Minibinder design against methionyl-tRNA formyltransferase

The target is bacterial methionyl-tRNA formyltransferase, which formylates the methionine on initiator tRNA. The sequence used may cover only one domain.

Target: MATYEGWCKADDVQVKWEENTSTVFNMIRGADPQPGANTTFNGTKLSLYDAAASSDNTAIPGTVISIGEFGIQISTGDGAVNIGRVRESGSGKVTSSEWAESVGLAVGDLLGT

Starting binder, 90 residues: SEEEREWLNSLTEEDLKKMSSEELIDALILRLVLQYPETDEEDAREMREKYSRYSQEALVANFEFHREYPGVPFNEGLDWLEENGYPPIR

Folding the sequences together gives this model.
Amino acid sequence: MATYEGWCKADDVQVKWEENTSTVFNMIRGADPQPGANTTFNGTKLSLYDAAASSDNTAIPGTVISIGEFGIQISTGDGAVNIGRVRESGSGKVTSSEWAESVGLAVGDLLGT
Amino acid sequence: SEEEREWLNSLTEEDLKKMSSEELIDALILRLVLQYPETDEEDAREMREKYSRYSQEALVANFEFHREYPGVPFNEGLDWLEENGYPPIR
């Protein structure tokens, strides 16, 4: 039986920050809004929305590079992505800055943990 | 609901081709809501907005595609439409 790559597995939408920027960006965009690509922070699962690719990368993959009005930037294997909105399980979508404030996210924090 | 799931499963290609674009979009969104219960009204509005850019024929093709490949994420399904001769008409 043929299975199509990456389409029938729920865990395939889990972001692997060590992959290159285009792979991470395409996974998040492809799953926006459903099912929503996910990551974790302090054991809490969150879905990621409104991705934009960028070339600024000076950190370990998964590291929060910046937190601002237009989103949070997260390092990938060879660049970064900006995430405009997020959703924790059981909650509505909020801006990344609102979420960051609510959980005390700081530059340097590591997603995927 | 289980009744809605049964109705979606009963739709043949011939049935789909007779549906209006609005009916097809309603069915497509219903399918995603049933598959991903966390879908909220904002998600549904975003998906409806994107689906509204496509022809009736494209919406039929998209429904059949997701029936055959149920795990494909929303935007990857739209990418498939564009790659297979169904670009957005708007």

The site on the target includes aromatic Y4 and W7, a helix-to-loop stretch from R29 to P35, and a basic cluster of R85, R87 and K93. All structures and outcomes here are computed, not measured, and real binding may differ.

Each step modifies the current lead, initially the starting binder, and its substitutions are dropped unless stated otherwise. Residues belong to the binder unless marked as the target's.

Step 1. E46L/F74W. E46 forms salt bridges with target R85 and K93, while F74 rests on target P33 and shares a backbone hydrogen bond with target Q34. If these substitutions are made, the binder is predicted to bind worse. The pose shifts, L46 has no stable partner, and W74 keeps the backbone bond but leaves target P33. The lost salt bridges are one plausible cause.

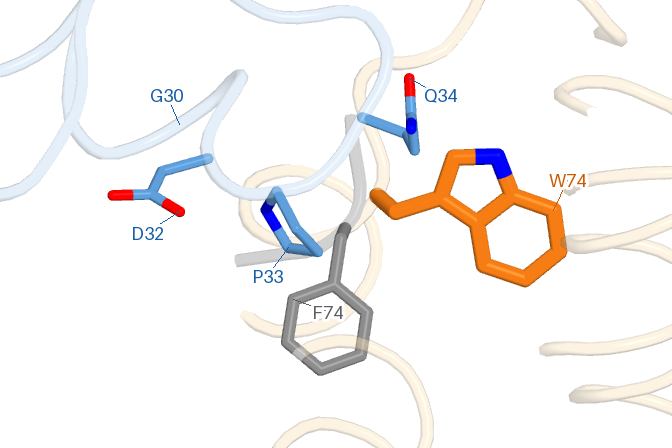
F74W near target G30, D32, P33 and Q34, with the old side chain gray, the new one orange and target residues blue. These views use one predicted model apiece and draw its polar contacts as dashes; only those that persist from model to model count as bonds in the text.

Step 2. E42L/F65W/V72Y. E42 pairs with target R85, F65 has no stable contact, and V72 lies against target W7. The short version: likely much worse binding. The binder cannot be placed reliably, so no new contacts are available to explain why.

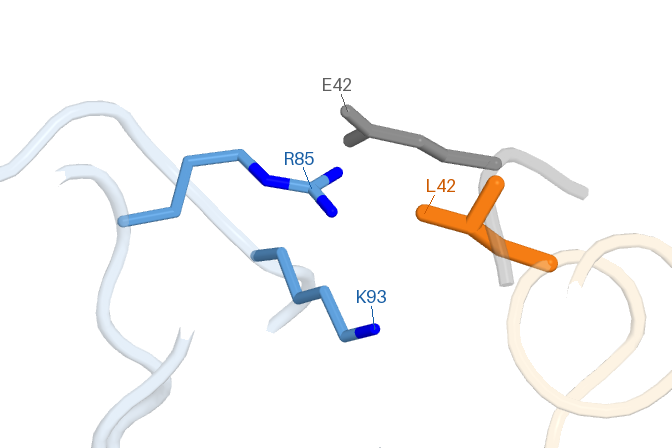
E42L beside target R85 and K93.

Step 3. E46H/E76I. E46 bridges target R85 and K93, and E76 meets target G30 through packing and a backbone hydrogen bond. The pair is a predicted loss for binding. I76 packs against target Y4, W7 and G30, but H46 holds nothing steadily. The added packing apparently cannot repay the missing charge pairs.

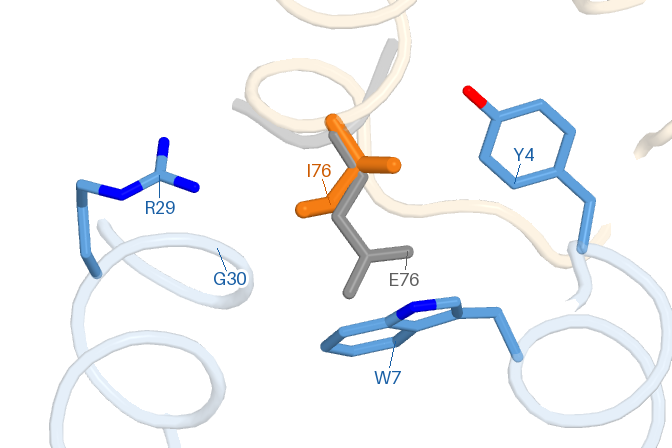
E76I with target Y4, W7, R29 and G30.

Step 4. E42I/D79S. The two acids form salt bridges with target R85 and R29, respectively. For predicted binding, the change is strongly detrimental. Both replacements only graze those arginines, suggesting that one or both charges matter.

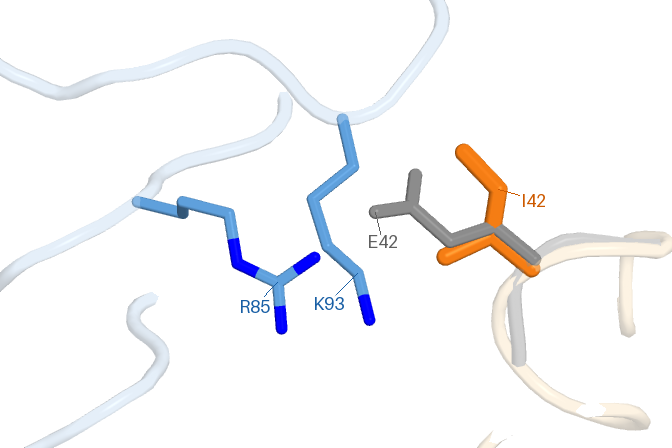
E42I beside target R85 and K93.

Step 5. Y69H/D79N. Y69 leans on target Y4, and D79 pairs with target R29. The computed effect is unfavorable. H69 contacts target T3 and Y4, while N79 hardly reaches the arginine. Asparagine keeps aspartate's size without its charge, which may account for the drop.

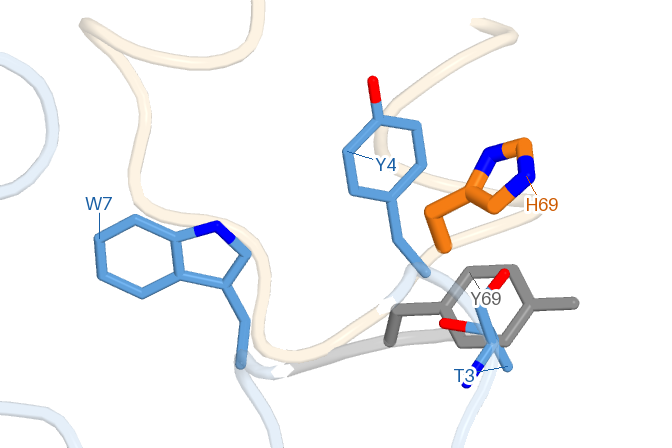
Y69H with target T3, Y4 and W7.

Step 6. E68G/V72G. E68 has no lasting contact, and V72 touches target W7. With these substitutions, the binder is expected to bind worse. Neither glycine engages the target, although L8, N9 and R31 now meet target W7. Two glycines may loosen helix 5 and the following loop.

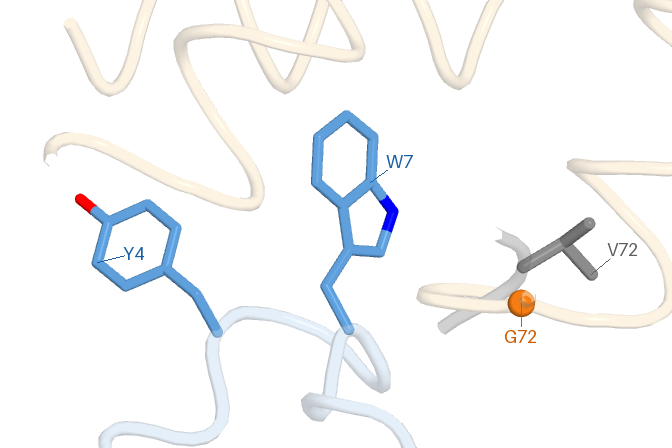
V72G near target Y4 and W7.

Step 7. Y36F/G71M. Y36 lies against target Q34 and P35, while G71 only brushes target W7 and C8. In short, much better binding is predicted, and this becomes the current lead. F36 keeps the same partners, and M71 packs against target W7 and C8. Filling the space beside the glycine with a nonpolar side chain probably helps, though neither substitution is tested alone.

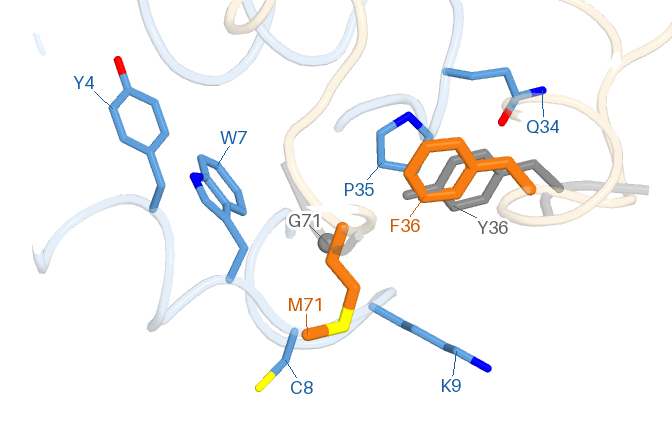
G71M and Y36F with target W7, C8, Q34 and P35.

Step 8. F36M/N75T. F36 rests on target Q34 and P35, and N75 hydrogen-bonds to the target backbone at R29, G30 and D32. This is a large predicted loss for binding. M36 keeps its partners, but T75 drops the bond to target R29. The pose shifts and D40 loses its salt bridge to target R87, so the cost may be spread across the interface.

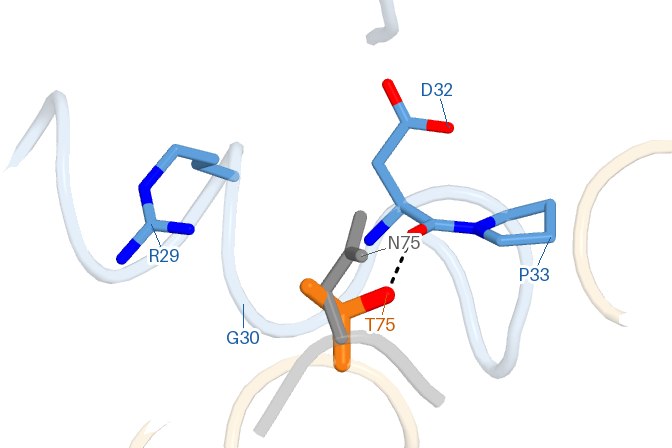
N75T with target R29, G30, D32 and P33.

Step 9. E46Q/E76W. E46 pairs with target R85 and K93, and E76 contacts target W7 and G30. For modelled binding, the change is detrimental. Q46 retains only a hydrogen bond to target K93, while W76 spreads over target A2, W7, N26 and G30 but loses the backbone bond to that glycine. Broader packing again seems a poor trade for salt bridges.

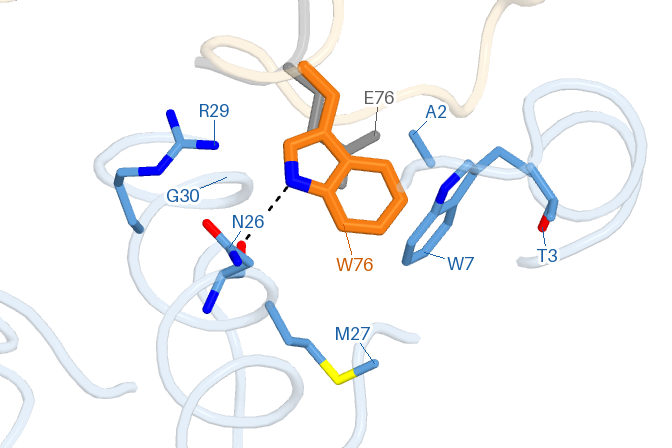
E76W with target A2, W7, N26 and G30.

Step 10. Q35D/E38G/M71F. Q35 has no stable partner, E38 grazes target Q34, and M71 sits on target W7 and C8. The prediction is strongly unfavorable. The G38 backbone bonds to target Q34, and F71 contacts target C8 and K9 but not W7. Leaving the tryptophan may hurt, as could the new charge or a looser backbone.

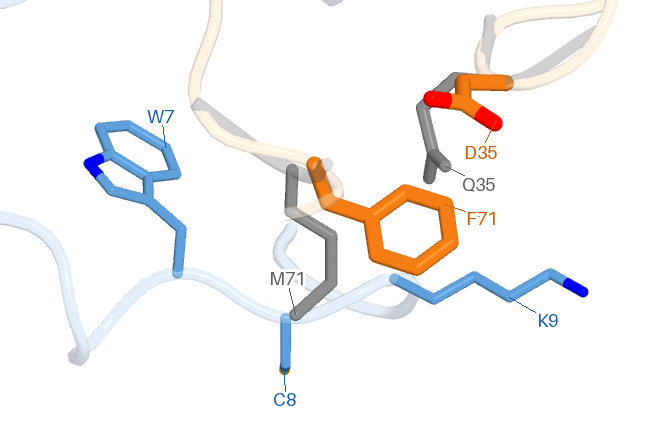
M71F and Q35D with target W7, C8 and K9.

Step 11. M71E/P73L. M71 contacts target W7 and C8, and P73 nestles against target W7, A31 and P35. If both are replaced, the binder is predicted to bind worse. The pose shifts, E71 makes only glancing contact, and L73 gains target C8, A10 and G30. Both positions lose target W7, which may outweigh those gains.

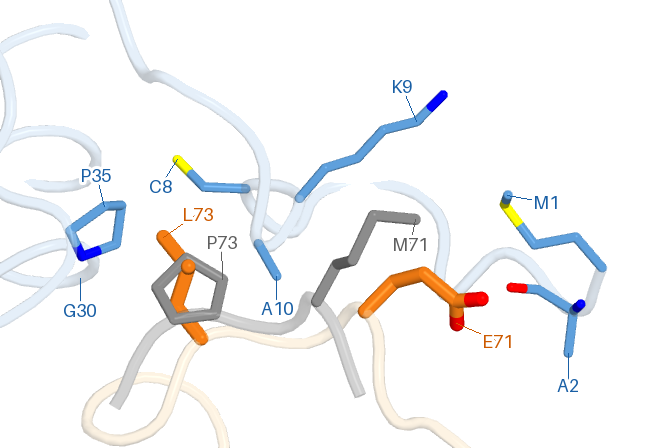
P73L and M71E with target C8, K9, A10, G30 and P35.

Step 12. E38Q/E42Y/E76K. E38 skims target Q34, E42 contacts target R85 and K93, and E76 meets target W7 and G30. The short version: likely far worse binding. No reliable placement emerges. Removing three acids and adding a lysine plausibly works against this basic site.

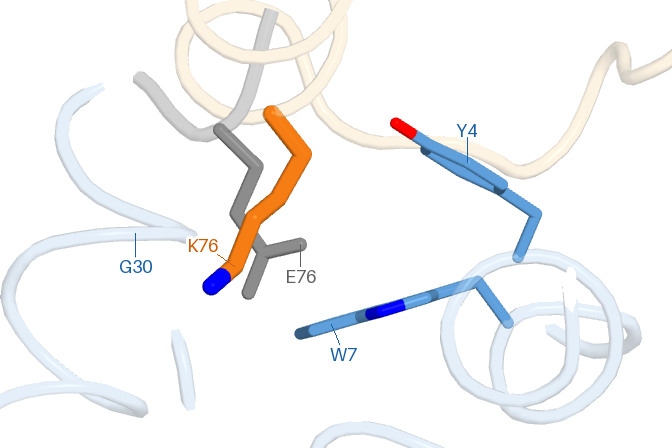
E76K with target Y4, W7 and G30.

Step 13. E38A/E46K. E38 lightly touches target Q34, and E46 bridges target R85 and K93 while lying near acidic target D32. The pair is a large expected loss for binding. The binder's position becomes uncertain. Repulsion from the basic cluster probably outweighs any attraction between K46 and target D32.

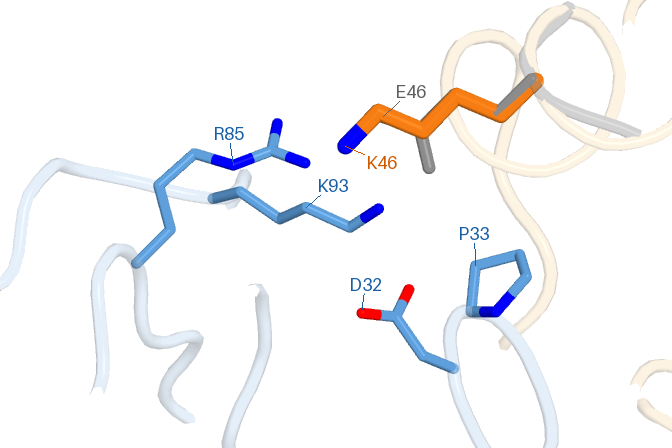
E46K, overlaid on the earlier design's pose, with target D32, P33, R85 and K93.

Step 14. E64L/E83A. E64 has no steady partner, and E83 just reaches target Y4. For predicted binding, the change is about neutral, and the current lead stays. L64 brushes target M1 and A83 has no stable contact, so both positions appear peripheral. M71 also loses target W7, without an evident net cost.

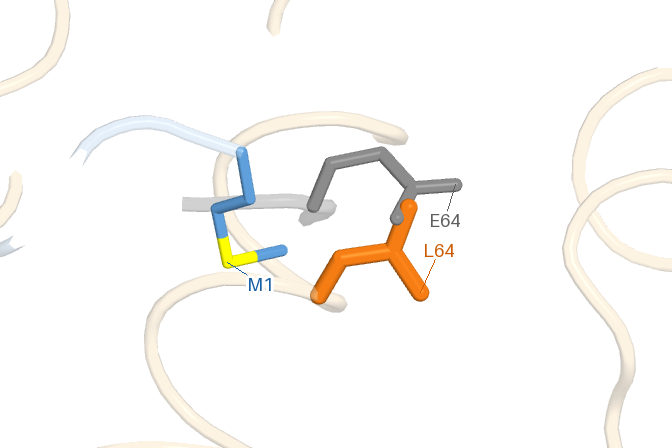
E64L beside target M1.

Step 15. E38R/F65M. E38 grazes target Q34, and F65 rests on target Y4 in the current lead. The computed effect is strongly unfavorable. R38 skims target Q34, R87 and S89, while M65 loses the tyrosine. A positive charge near target R87 and the lost aromatic packing could both contribute.

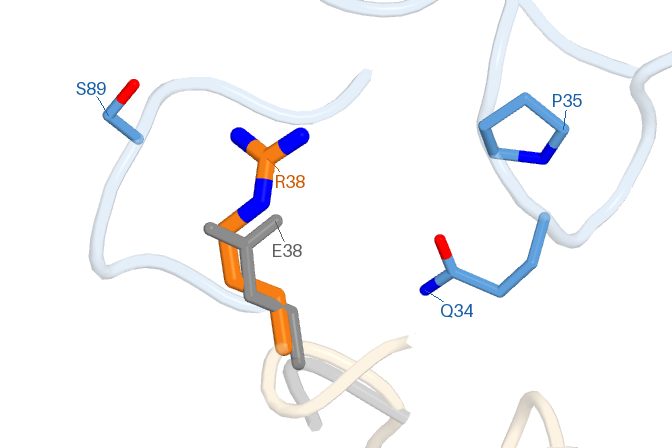
E38R with target Q34, P35 and S89.

Step 16. H66R/M71F/N75G. H66 has no stable contact, M71 lies on target W7 and C8, and N75 bonds to the target backbone at R29, G30 and D32. With these substitutions, the binder is predicted to bind better, and it becomes the current lead. F71 spans target W7, C8, K9 and A10, G75 keeps only the backbone bond to target G30, and R66 stays unengaged. The ring's wider coverage may help, but its different fit in step 10 suggests that the accompanying substitutions matter.

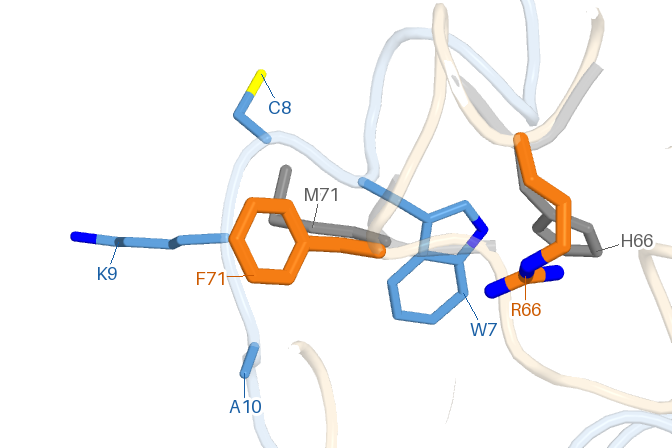
M71F and H66R with target W7, C8, K9 and A10.

Step 17. E46R/E76R. E46 pairs with target R85 and K93, and E76 packs and hydrogen-bonds with target W7 and G30. In short, much worse binding is expected. R46 finds target D50 but sits near like-charged target R85, and R76 keeps only its backbone bond. D40 and E42 also lose their salt bridges, suggesting that charge reversal disrupts the wider network.

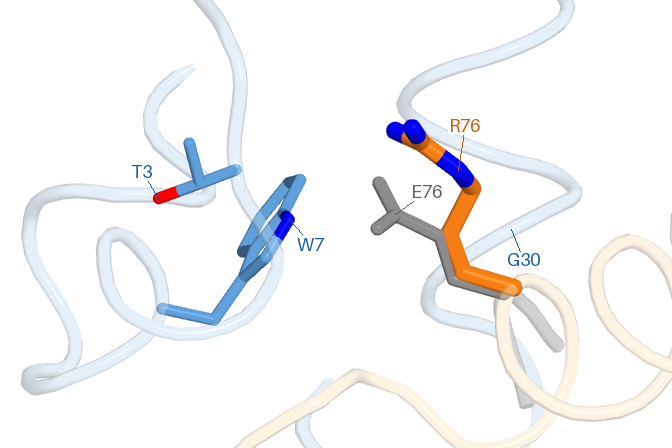
E76R with target T3, W7 and G30.

The best design comes from step 16 and carries Y36F/H66R/G71F/N75G relative to the start. It is predicted to bind far better than the starting binder, with a confidently modelled interface.

Final binder: SEEEREWLNSLTEEDLKKMSSEELIDALILRLVLQFPETDEEDAREMREKYSRYSQEALVANFEFRREYPFVPFGEGLDWLEENGYPPIR

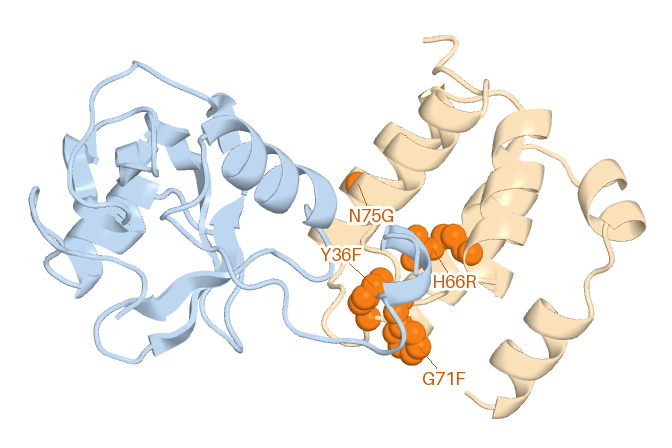
The final complex, with the target pale blue, the binder pale orange and side chains that differ from the start as orange spheres.

The predictions favor acids facing the target's basic residues: D40, E42, D43 and E46 against target R85, R87 and K93, and D79 against target R29. Every variant replacing E42, E46 or D79 fares worse, though always alongside other substitutions.

They also favor nonpolar packing, with methionine or phenylalanine at position 71 over target W7 and C8, aromatic rings at 65 and 69 beside target Y4, and F36 and P73 around target P35. In the middle, M47 and F74 cover target P33, while positions 74 to 76 form backbone hydrogen bonds with target Q34 and G30. Glycine can suffice at 75, and no variant replacing E76 improves on the design it came from.

The changes to avoid, on these predictions, are placing positive charge near the basic cluster, trading salt bridges for extra packing, and putting glycine or an acid where the binder's loop meets target W7.